A minibinder and its variants against a DUF721 domain-containing protein

The starting design was a 91-residue minibinder that laid two helices across a mostly helical face of its target, a DUF721 domain-containing protein.

Target sequence: MQHISRAIEKFLRKSGLEKGVAQQKALFVWSNVVGEKVAENTEAEKVDHGVLMVKTSTPAWRQELQLQKKDIIKKLNKELRKKVIKDIRFL

Starting design: SEVRPGETEEEARRRSNREDAELMKILMIYVRIVARRLREDKRALRRGDRGARARIAESKRKLRILKKLLRMLAAANPLLRGEIERFLAAQ

A model of the two together, with the target as the first chain:
């Protein structure tokens, strides 16, 4: 099989694990979704039960991103092509 | 992945290797999450939460599948084999 990642993705769908994997993919798409300036001041640490944990460098960044939370969640789920992120907790 | 317009065979191979490495990392993160849930549910069962038995069975099923997929990835991509084997040994 020349494209092992494609076979694995198909198997994830058939076994009911696609949603959980998509949740973890959020960690890898964070910087694309929020842009370079935000990404430089944040660290997407983990996803647990649909909640993305994001560390911020300053309280000002935490407050600003809290105001944008709903838009960021919408963009994340669009990029993941699946509604799997329910909330973001800024730390 | 097929060679894209303007891409050499070597560039296509490097891109495919990056995609496989990303999938490996996502699968490893998910294994760690499910393993933690399994440990938590085993403790809950000892404390009398009989609902934990079903959750334990489901977590064991997920771990079997995810570890199998990591082994498939290691077999198909020698560059990732050592890292996957070390990860699985630590689980």
């Amino acid at each position: 099989m020349q494209h092992i990642s494609r076979a694995i993705e198909k198997f994830l769908r058939k076994s009911g694990l696609e949603k959980g994997v998509a949740q973890q993919k959020a960690l890898f798409v964070w910087s694309n979704v929020v842009g370079e300036k935000v990404a430089e001041n944040t660290e997407a640490e983990k996803v647990d039960h649909g909640v993305l944990m994001v560390k911020t460098s300053t309280p000002a960044w935490r407050q600003e991103l809290q105001l944008q939370k709903k838009d960021i969640i919408k963009k994340l789920n669009k990029e993941l092509r699946k509604k799997v992120i329910k909330d973001i907790r800024f730390l | 992945s097929e060679v894209r317009p303007g891409e050499t065979e070597e560039e296509a191979r490097r891109r495919s290797n990056r995609e496989d490495a990303e999938l490996m990392k996502i699968l490893m993160i998910y294994v760690r999450i499910v393993a933690r849930r399994l440990r938590e549910d085993k403790r809950a069962l000892r404390r009398g939460d009989r609902g934990a038995r079903a959750r334990i069975a489901e977590s064991k099923r997920k771990l079997r599948i995810l570890k199998k997929l990591l082994r498939m990835l290691a077999a198909a991509n020698p560059l990732l084999r050592g890292e996957i084997e070390r990860f699985l040994a630590a689980q």

All structures and binding effects here were computed, not measured, and may be mistaken.

On the binder's first helix, Leu23, Ile26, Ile29 and Tyr30 lay along a surface that included target Ile8, Val21, Gln24 and Phe28, while binder Arg36 and Arg37 reached Asp48 on a target strand. On the second helix, Ile65, Leu66, Leu69 and Leu73 covered a hydrophobic patch formed by target Ile4, Ile8, Phe11, Leu12 and Leu17.

The first design made K62Y and L69K on the second helix, where Lys62 had touched target Leu17 and Leu69 had rested on target Ile8, Phe11 and Leu12. It underperformed the start in silico. The binder sat differently, with Tyr62 on target Ile8 and Phe11, and Lys69 on target Met1 and Ile8. The rearranged helix may have covered the hydrophobic patch less well, but neither change could be blamed alone.

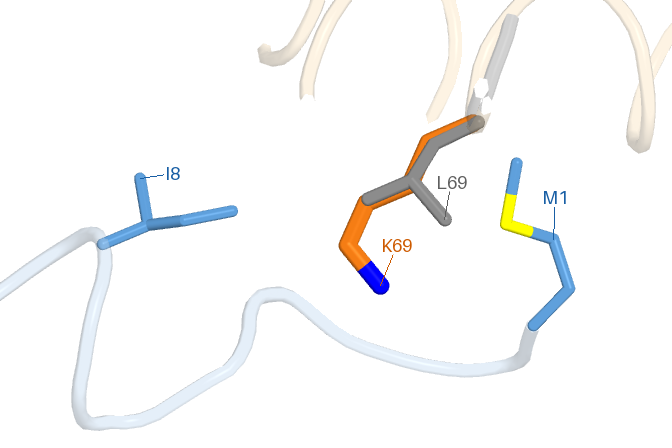
L69K near target Met1 and Ile8, with the old binder laid onto the new pose, the old side chain gray, the new one orange and target residues blue. Only one of the repeated predictions is pictured each time, with dashes for its possible hydrogen bonds; the text counts only contacts that most of the models share.

The next design combined Y30A and K62R. Tyr30 had spanned target Leu17, Gly20, Val21 and Gln24, and Lys62 had met the same leucine. Predicted affinity hardly moved. Ala30 only grazed the target, the binder shifted, and Arg62 lay against target Phe11 and hydrogen-bonded to the backbone of target Ser15. New contacts, including a salt bridge from binder Glu22 to target Lys25, may have offset the missing ring.

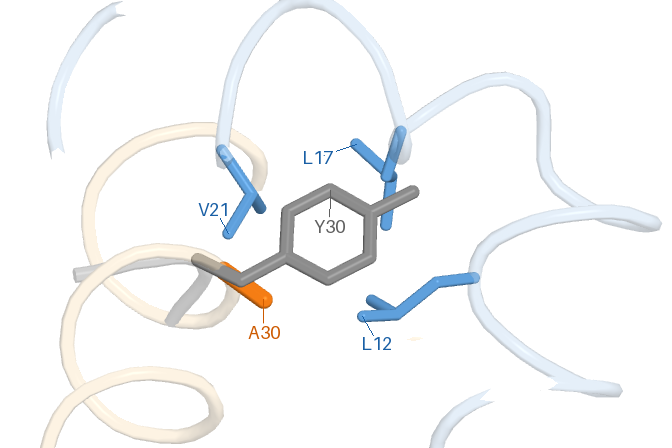
Y30A near target Leu12, Leu17 and Val21, with the old binder laid onto the new pose.

K25R changed a first-helix lysine that lay against target Phe28. The design was level with the start by the score. Arginine kept that contact, probably because both side chains offer a long aliphatic stem to an aromatic ring.

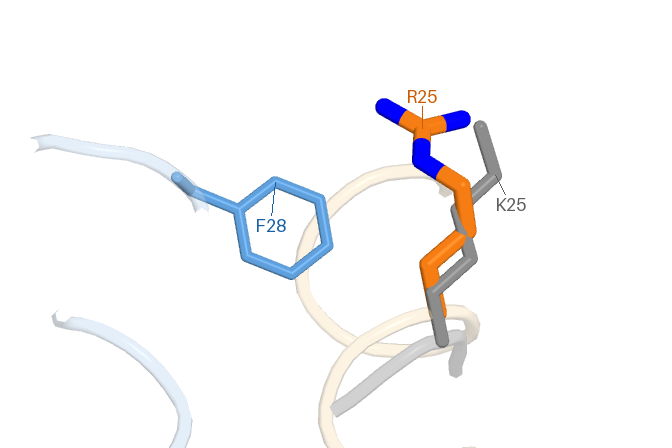
K25R beside target Phe28.

Y30L and I33Y replaced the first-helix tyrosine and an isoleucine one turn along, which had touched target Gln24. Predicted affinity decreased sharply. Leu30 fell short of target Leu17, Tyr33 hydrogen-bonded to target His49, and binder Leu73 left target Ile4 and Ile8. The new bond apparently did not repay the packing lost on both helices.

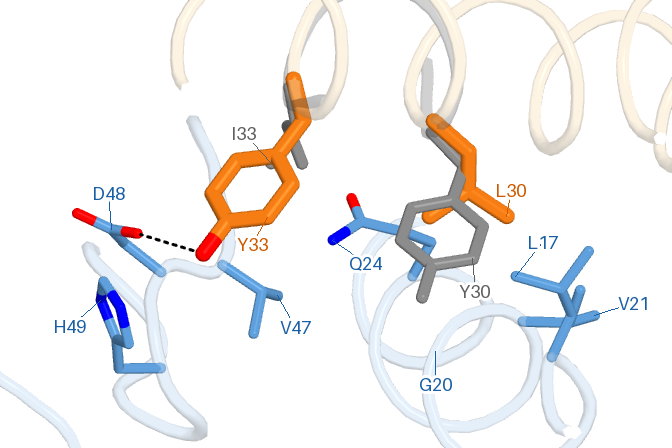
Y30L and I33Y among target Leu17, Val21, Gln24, Asp48 and His49.

R36K altered a first-helix arginine that formed a salt bridge with target Asp48. It was predicted to leave binding about the same. Lys36 found no lasting partner, which suggested that this bridge contributed little, as is common for ion pairs that compete with water.

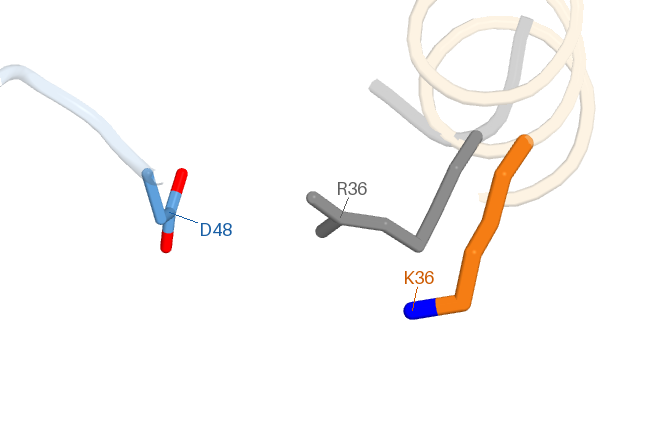
R36K near target Asp48.

S16E and E22L came together on the first helix. Ser16 had made no regular contact, and Glu22 had leaned on target Phe28. The pair was predicted to boost binding greatly, and this became the best design so far. Glu16 touched target His3, and Leu22 packed against target Phe28. Leucine plausibly suited the ring better, since it could cover it without stripping water from a charge, although this design did not separate the two changes.

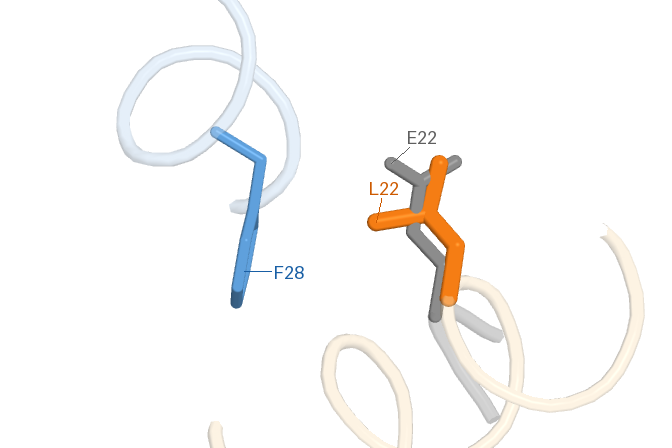
E22L beside target Phe28.

On that new background came R37K and R61T. Arg37 had paired with target Asp48, and Arg61, on the second helix, had hydrogen-bonded to the backbone of target Ser15. The design was inferior by the score. Neither replacement held a steady contact, so the shorter side chains probably could not bridge the gaps; either loss might have mattered.

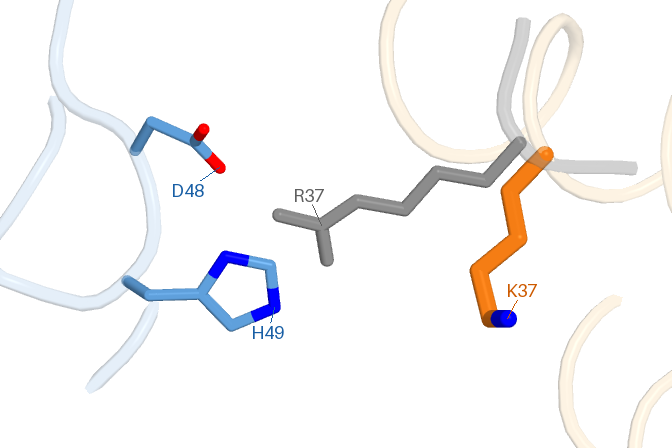
R37K near target Asp48 and His49.

E16T and Y30F changed the glutamate beside target His3 and the tyrosine over target Gly20, Val21 and Gln24. Together they were predicted to diminish binding. Thr16 still met the histidine, and Phe30 kept the tyrosine's partners while also touching target Leu17. The missing hydroxyl was a possible cause, but the contacts did not explain the decline.

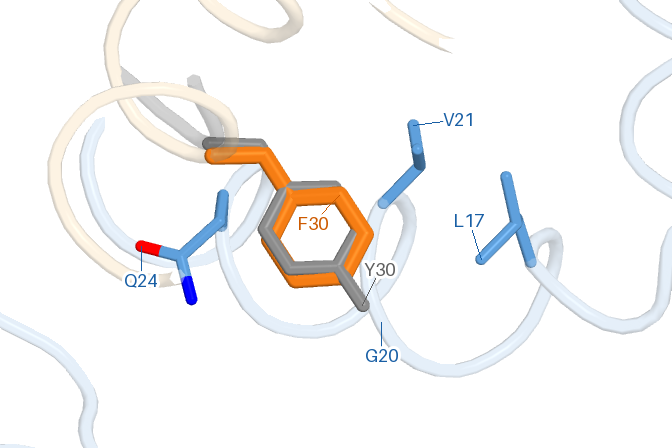
Y30F among target Leu17, Gly20, Val21 and Gln24.

L22W put tryptophan in place of the leucine on target Phe28. Predicted affinity decreased. Trp22 still touched the ring, and binder Arg36 gained a salt bridge to target Asp48, so no lost contact accounted for the result. The site perhaps fitted a compact hydrophobic side chain better than a broad, rigid one.

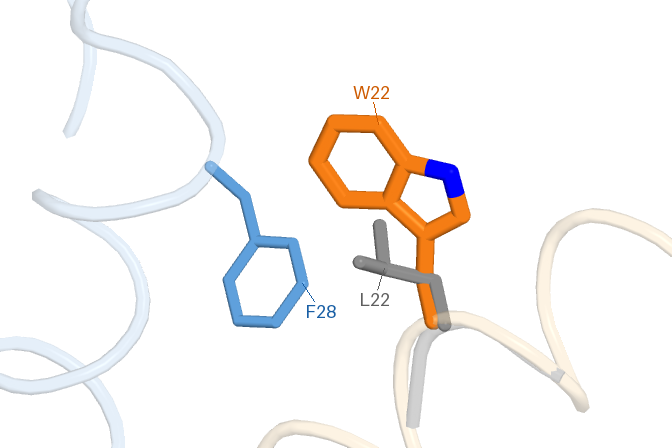
L22W beside target Phe28.

I29A shortened a first-helix residue that lay against target Gln24 and Phe28. It outperformed the best design so far in silico and was carried forward with S16E and E22L. Ala29 kept both partners, binder Ile33 moved from target Gln24 to target Val47 and Asp48, and binder Arg37 gained a hydrogen bond to target His49. Less bulk may have let this end of the helix settle against the target's strand.

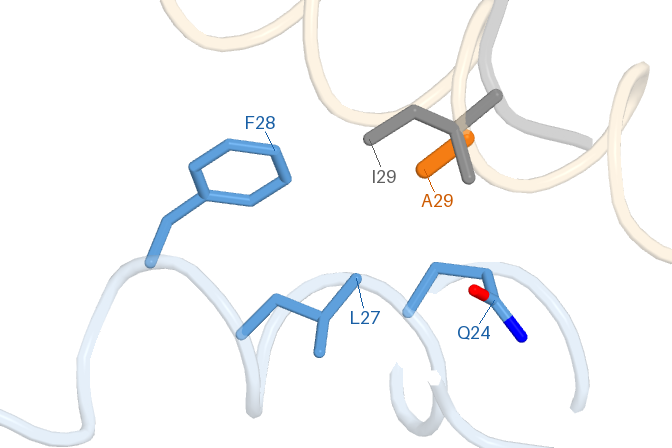
I29A near target Gln24, Leu27 and Phe28.

E16K then reversed the charge of the residue touching target His3. Predicted affinity stayed about level. Lys16 had no stable contact and binder Asp20 lost its hold on the histidine, while binder Met72 and Leu73 picked up target Ile4. These shifts may have balanced, or each may have been minor.

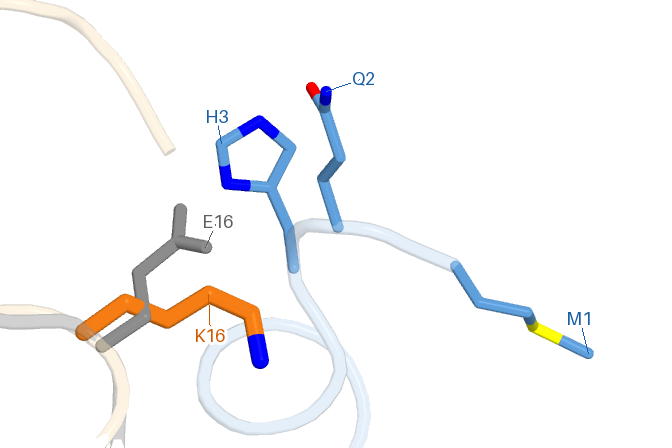
E16K near target Met1, Gln2 and His3.

Another design joined E16K, beside target His3, to L69E, which replaced the leucine on target Ile8, Phe11 and Leu12. It roughly matched the best design so far in silico. Lys16 touched target Met1 and His3, and Glu69 retained target Ile8 and Phe11. A charge on a hydrophobic patch is usually costly, but glutamate's methylene groups may have supplied enough packing.

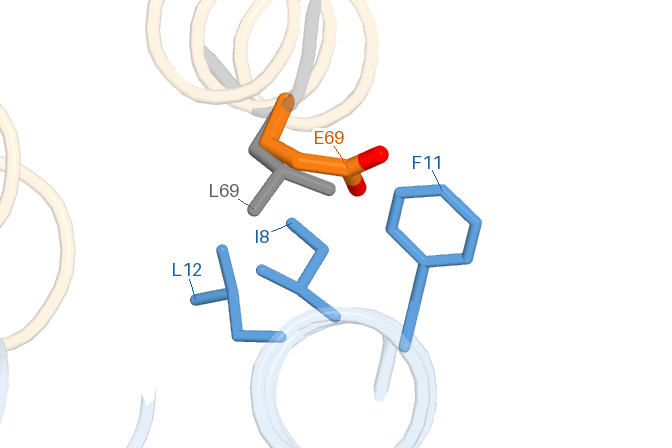
L69E among target Ile8, Phe11 and Leu12.

R36Q removed a positive charge that now sat close to target Lys46. The score did not clearly separate the two designs. Gln36 hydrogen-bonded to that lysine, and since trading a possible repulsion for a bond made so little difference, the position seemed peripheral.

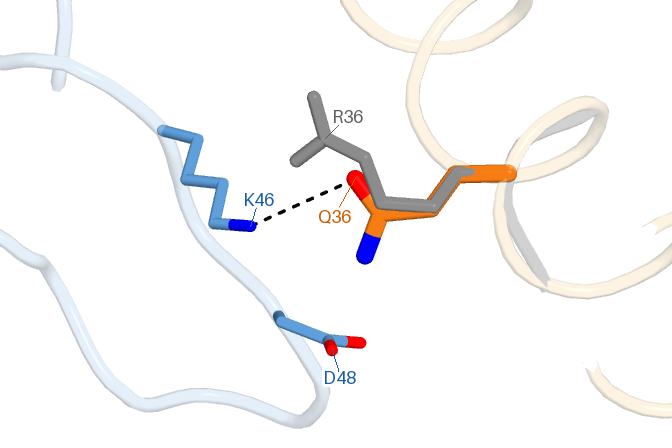
R36Q near target Lys46 and Asp48.

R37Y replaced the arginine that formed a salt bridge with target Asp48 and a hydrogen bond with target His49. Binding was predicted to hold steady. Tyr37 hydrogen-bonded to both and lay against the histidine. Reaching these residues therefore seemed more important than carrying a positive charge.

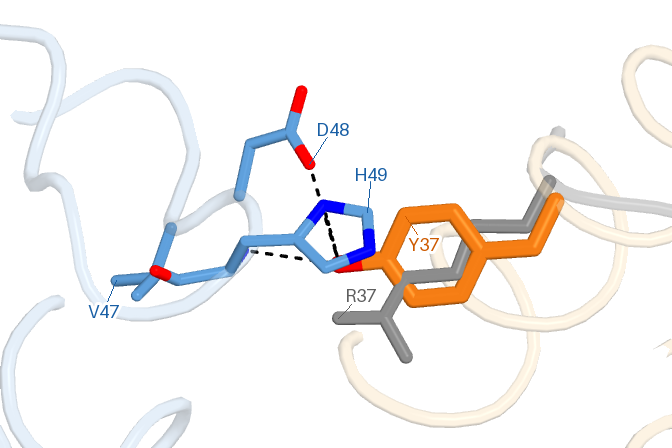
R37Y near target Val47, Asp48 and His49.

Y30A, this time alone, removed the ring from target Leu17, Gly20, Val21 and Gln24. The design underperformed by a wide margin in silico. Ala30 merely brushed target Leu12, Leu17 and Val21, the pose shifted, and binder Glu16 and Asp20 left target His3. The ring probably helped seat the helix. Its removal had been tolerated earlier, but on a different background and alongside K62R, where other contacts may have compensated.

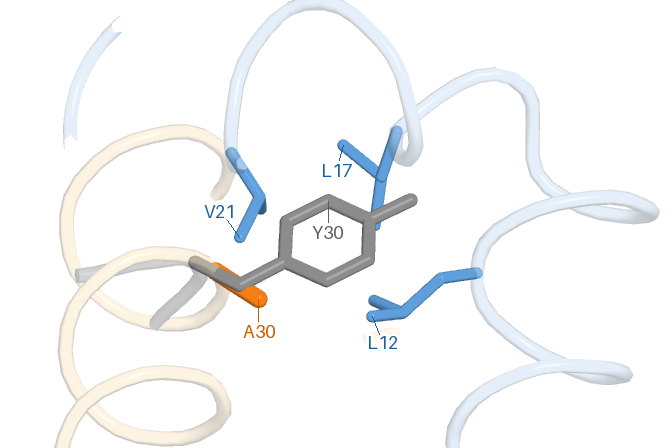
Y30A near target Leu12, Leu17 and Val21, with the old binder overlaid on the new pose.

Y30L offered leucine to the same surface that the tyrosine had covered. It was far inferior by the score. Leu30 kept target Gly20, Val21 and Gln24 but missed target Leu17. Binder Ala29 also lost target Phe28, and binder Ile33 withdrew from the strand. Hydrophobicity alone apparently could not replace the length and flat face of tyrosine.

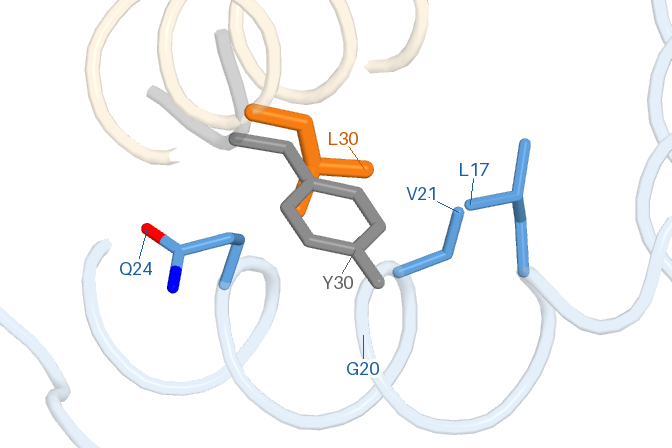
Y30L among target Leu17, Gly20, Val21 and Gln24.

K62R, by itself, changed the second-helix lysine resting on target Leu17. Predicted affinity was essentially unchanged. Arg62 touched the same leucine, presumably through a similar aliphatic stem.

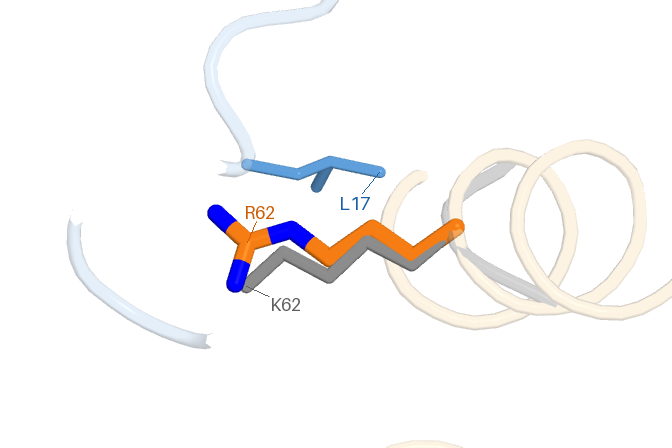
K62R beside target Leu17.

E16R placed a long, positive side chain where glutamate had met target His3. The design performed on a par with the best design so far in silico. Arg16 kept the contact, suggesting that the sign of the charge mattered little there.

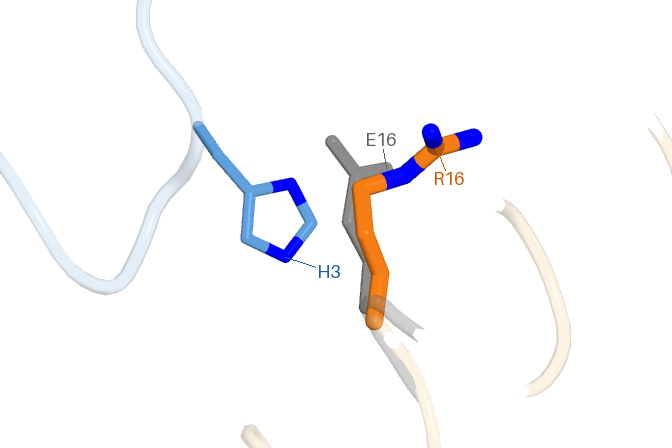
E16R beside target His3.

E16L exchanged that glutamate beside target His3 for a nonpolar residue. It was predicted neither to boost nor to diminish binding appreciably. Leu16 lay against the histidine, and binder Glu2 gained a hydrogen bond to that histidine's backbone. The position seemed to accept quite different chemistries.

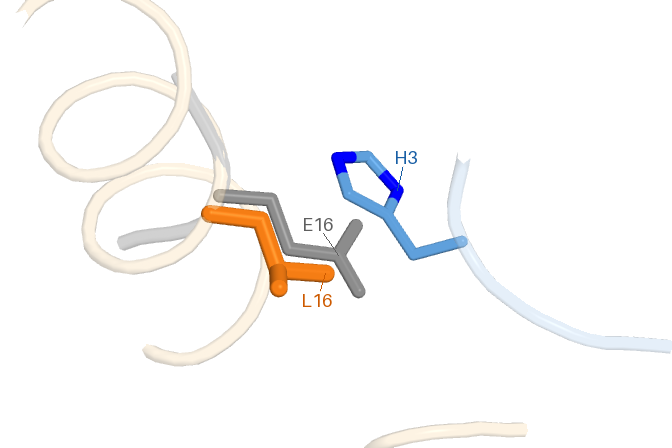
E16L beside target His3.

The best design overall carried S16E, E22L and I29A. It was far superior to the start by the score, and its interface was predicted with confidence.

Final design: SEVRPGETEEEARRRENREDALLMKILMAYVRIVARRLREDKRALRRGDRGARARIAESKRKLRILKKLLRMLAAANPLLRGEIERFLAAQ

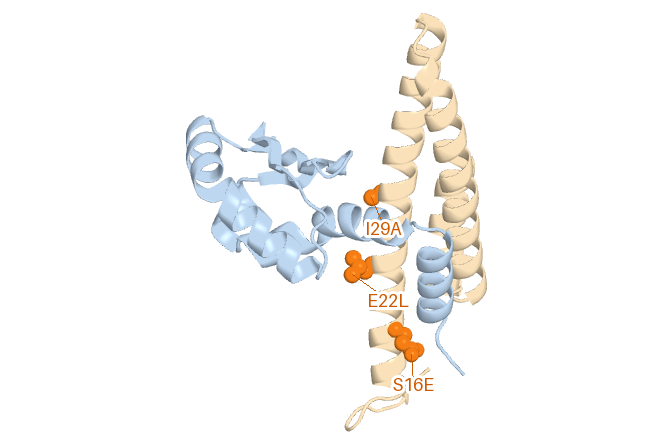
The whole final complex, with the target pale blue, the binder pale orange and the side chains that differ from the start as orange spheres.

For this target, the predictions favored a first helix fitted closely to the surface from target Leu17 to Phe28. They preferred tyrosine at binder position 30, across target Leu17, Gly20, Val21 and Gln24, and a small alanine over isoleucine at position 29. At position 22 they favored leucine against target Phe28. The tolerance of position 16 pointed to that leucine as the source of the large gain, though E22L was never tested alone.

Around this core, the favored designs kept a side chain at binder position 37 that could bond to target Asp48 and His49, either arginine or tyrosine. They also kept Arg61 at the backbone of target Ser15 and a second helix covering target Ile8, Phe11 and Leu17. Binder positions 16 and 36 were permissive, and arginine could stand in for lysine at 25 and 62. The predictions argued against shrinking Tyr30 or placing tryptophan at 22, and against the pairs K62Y with L69K, R37K with R61T, and E16T with Y30F.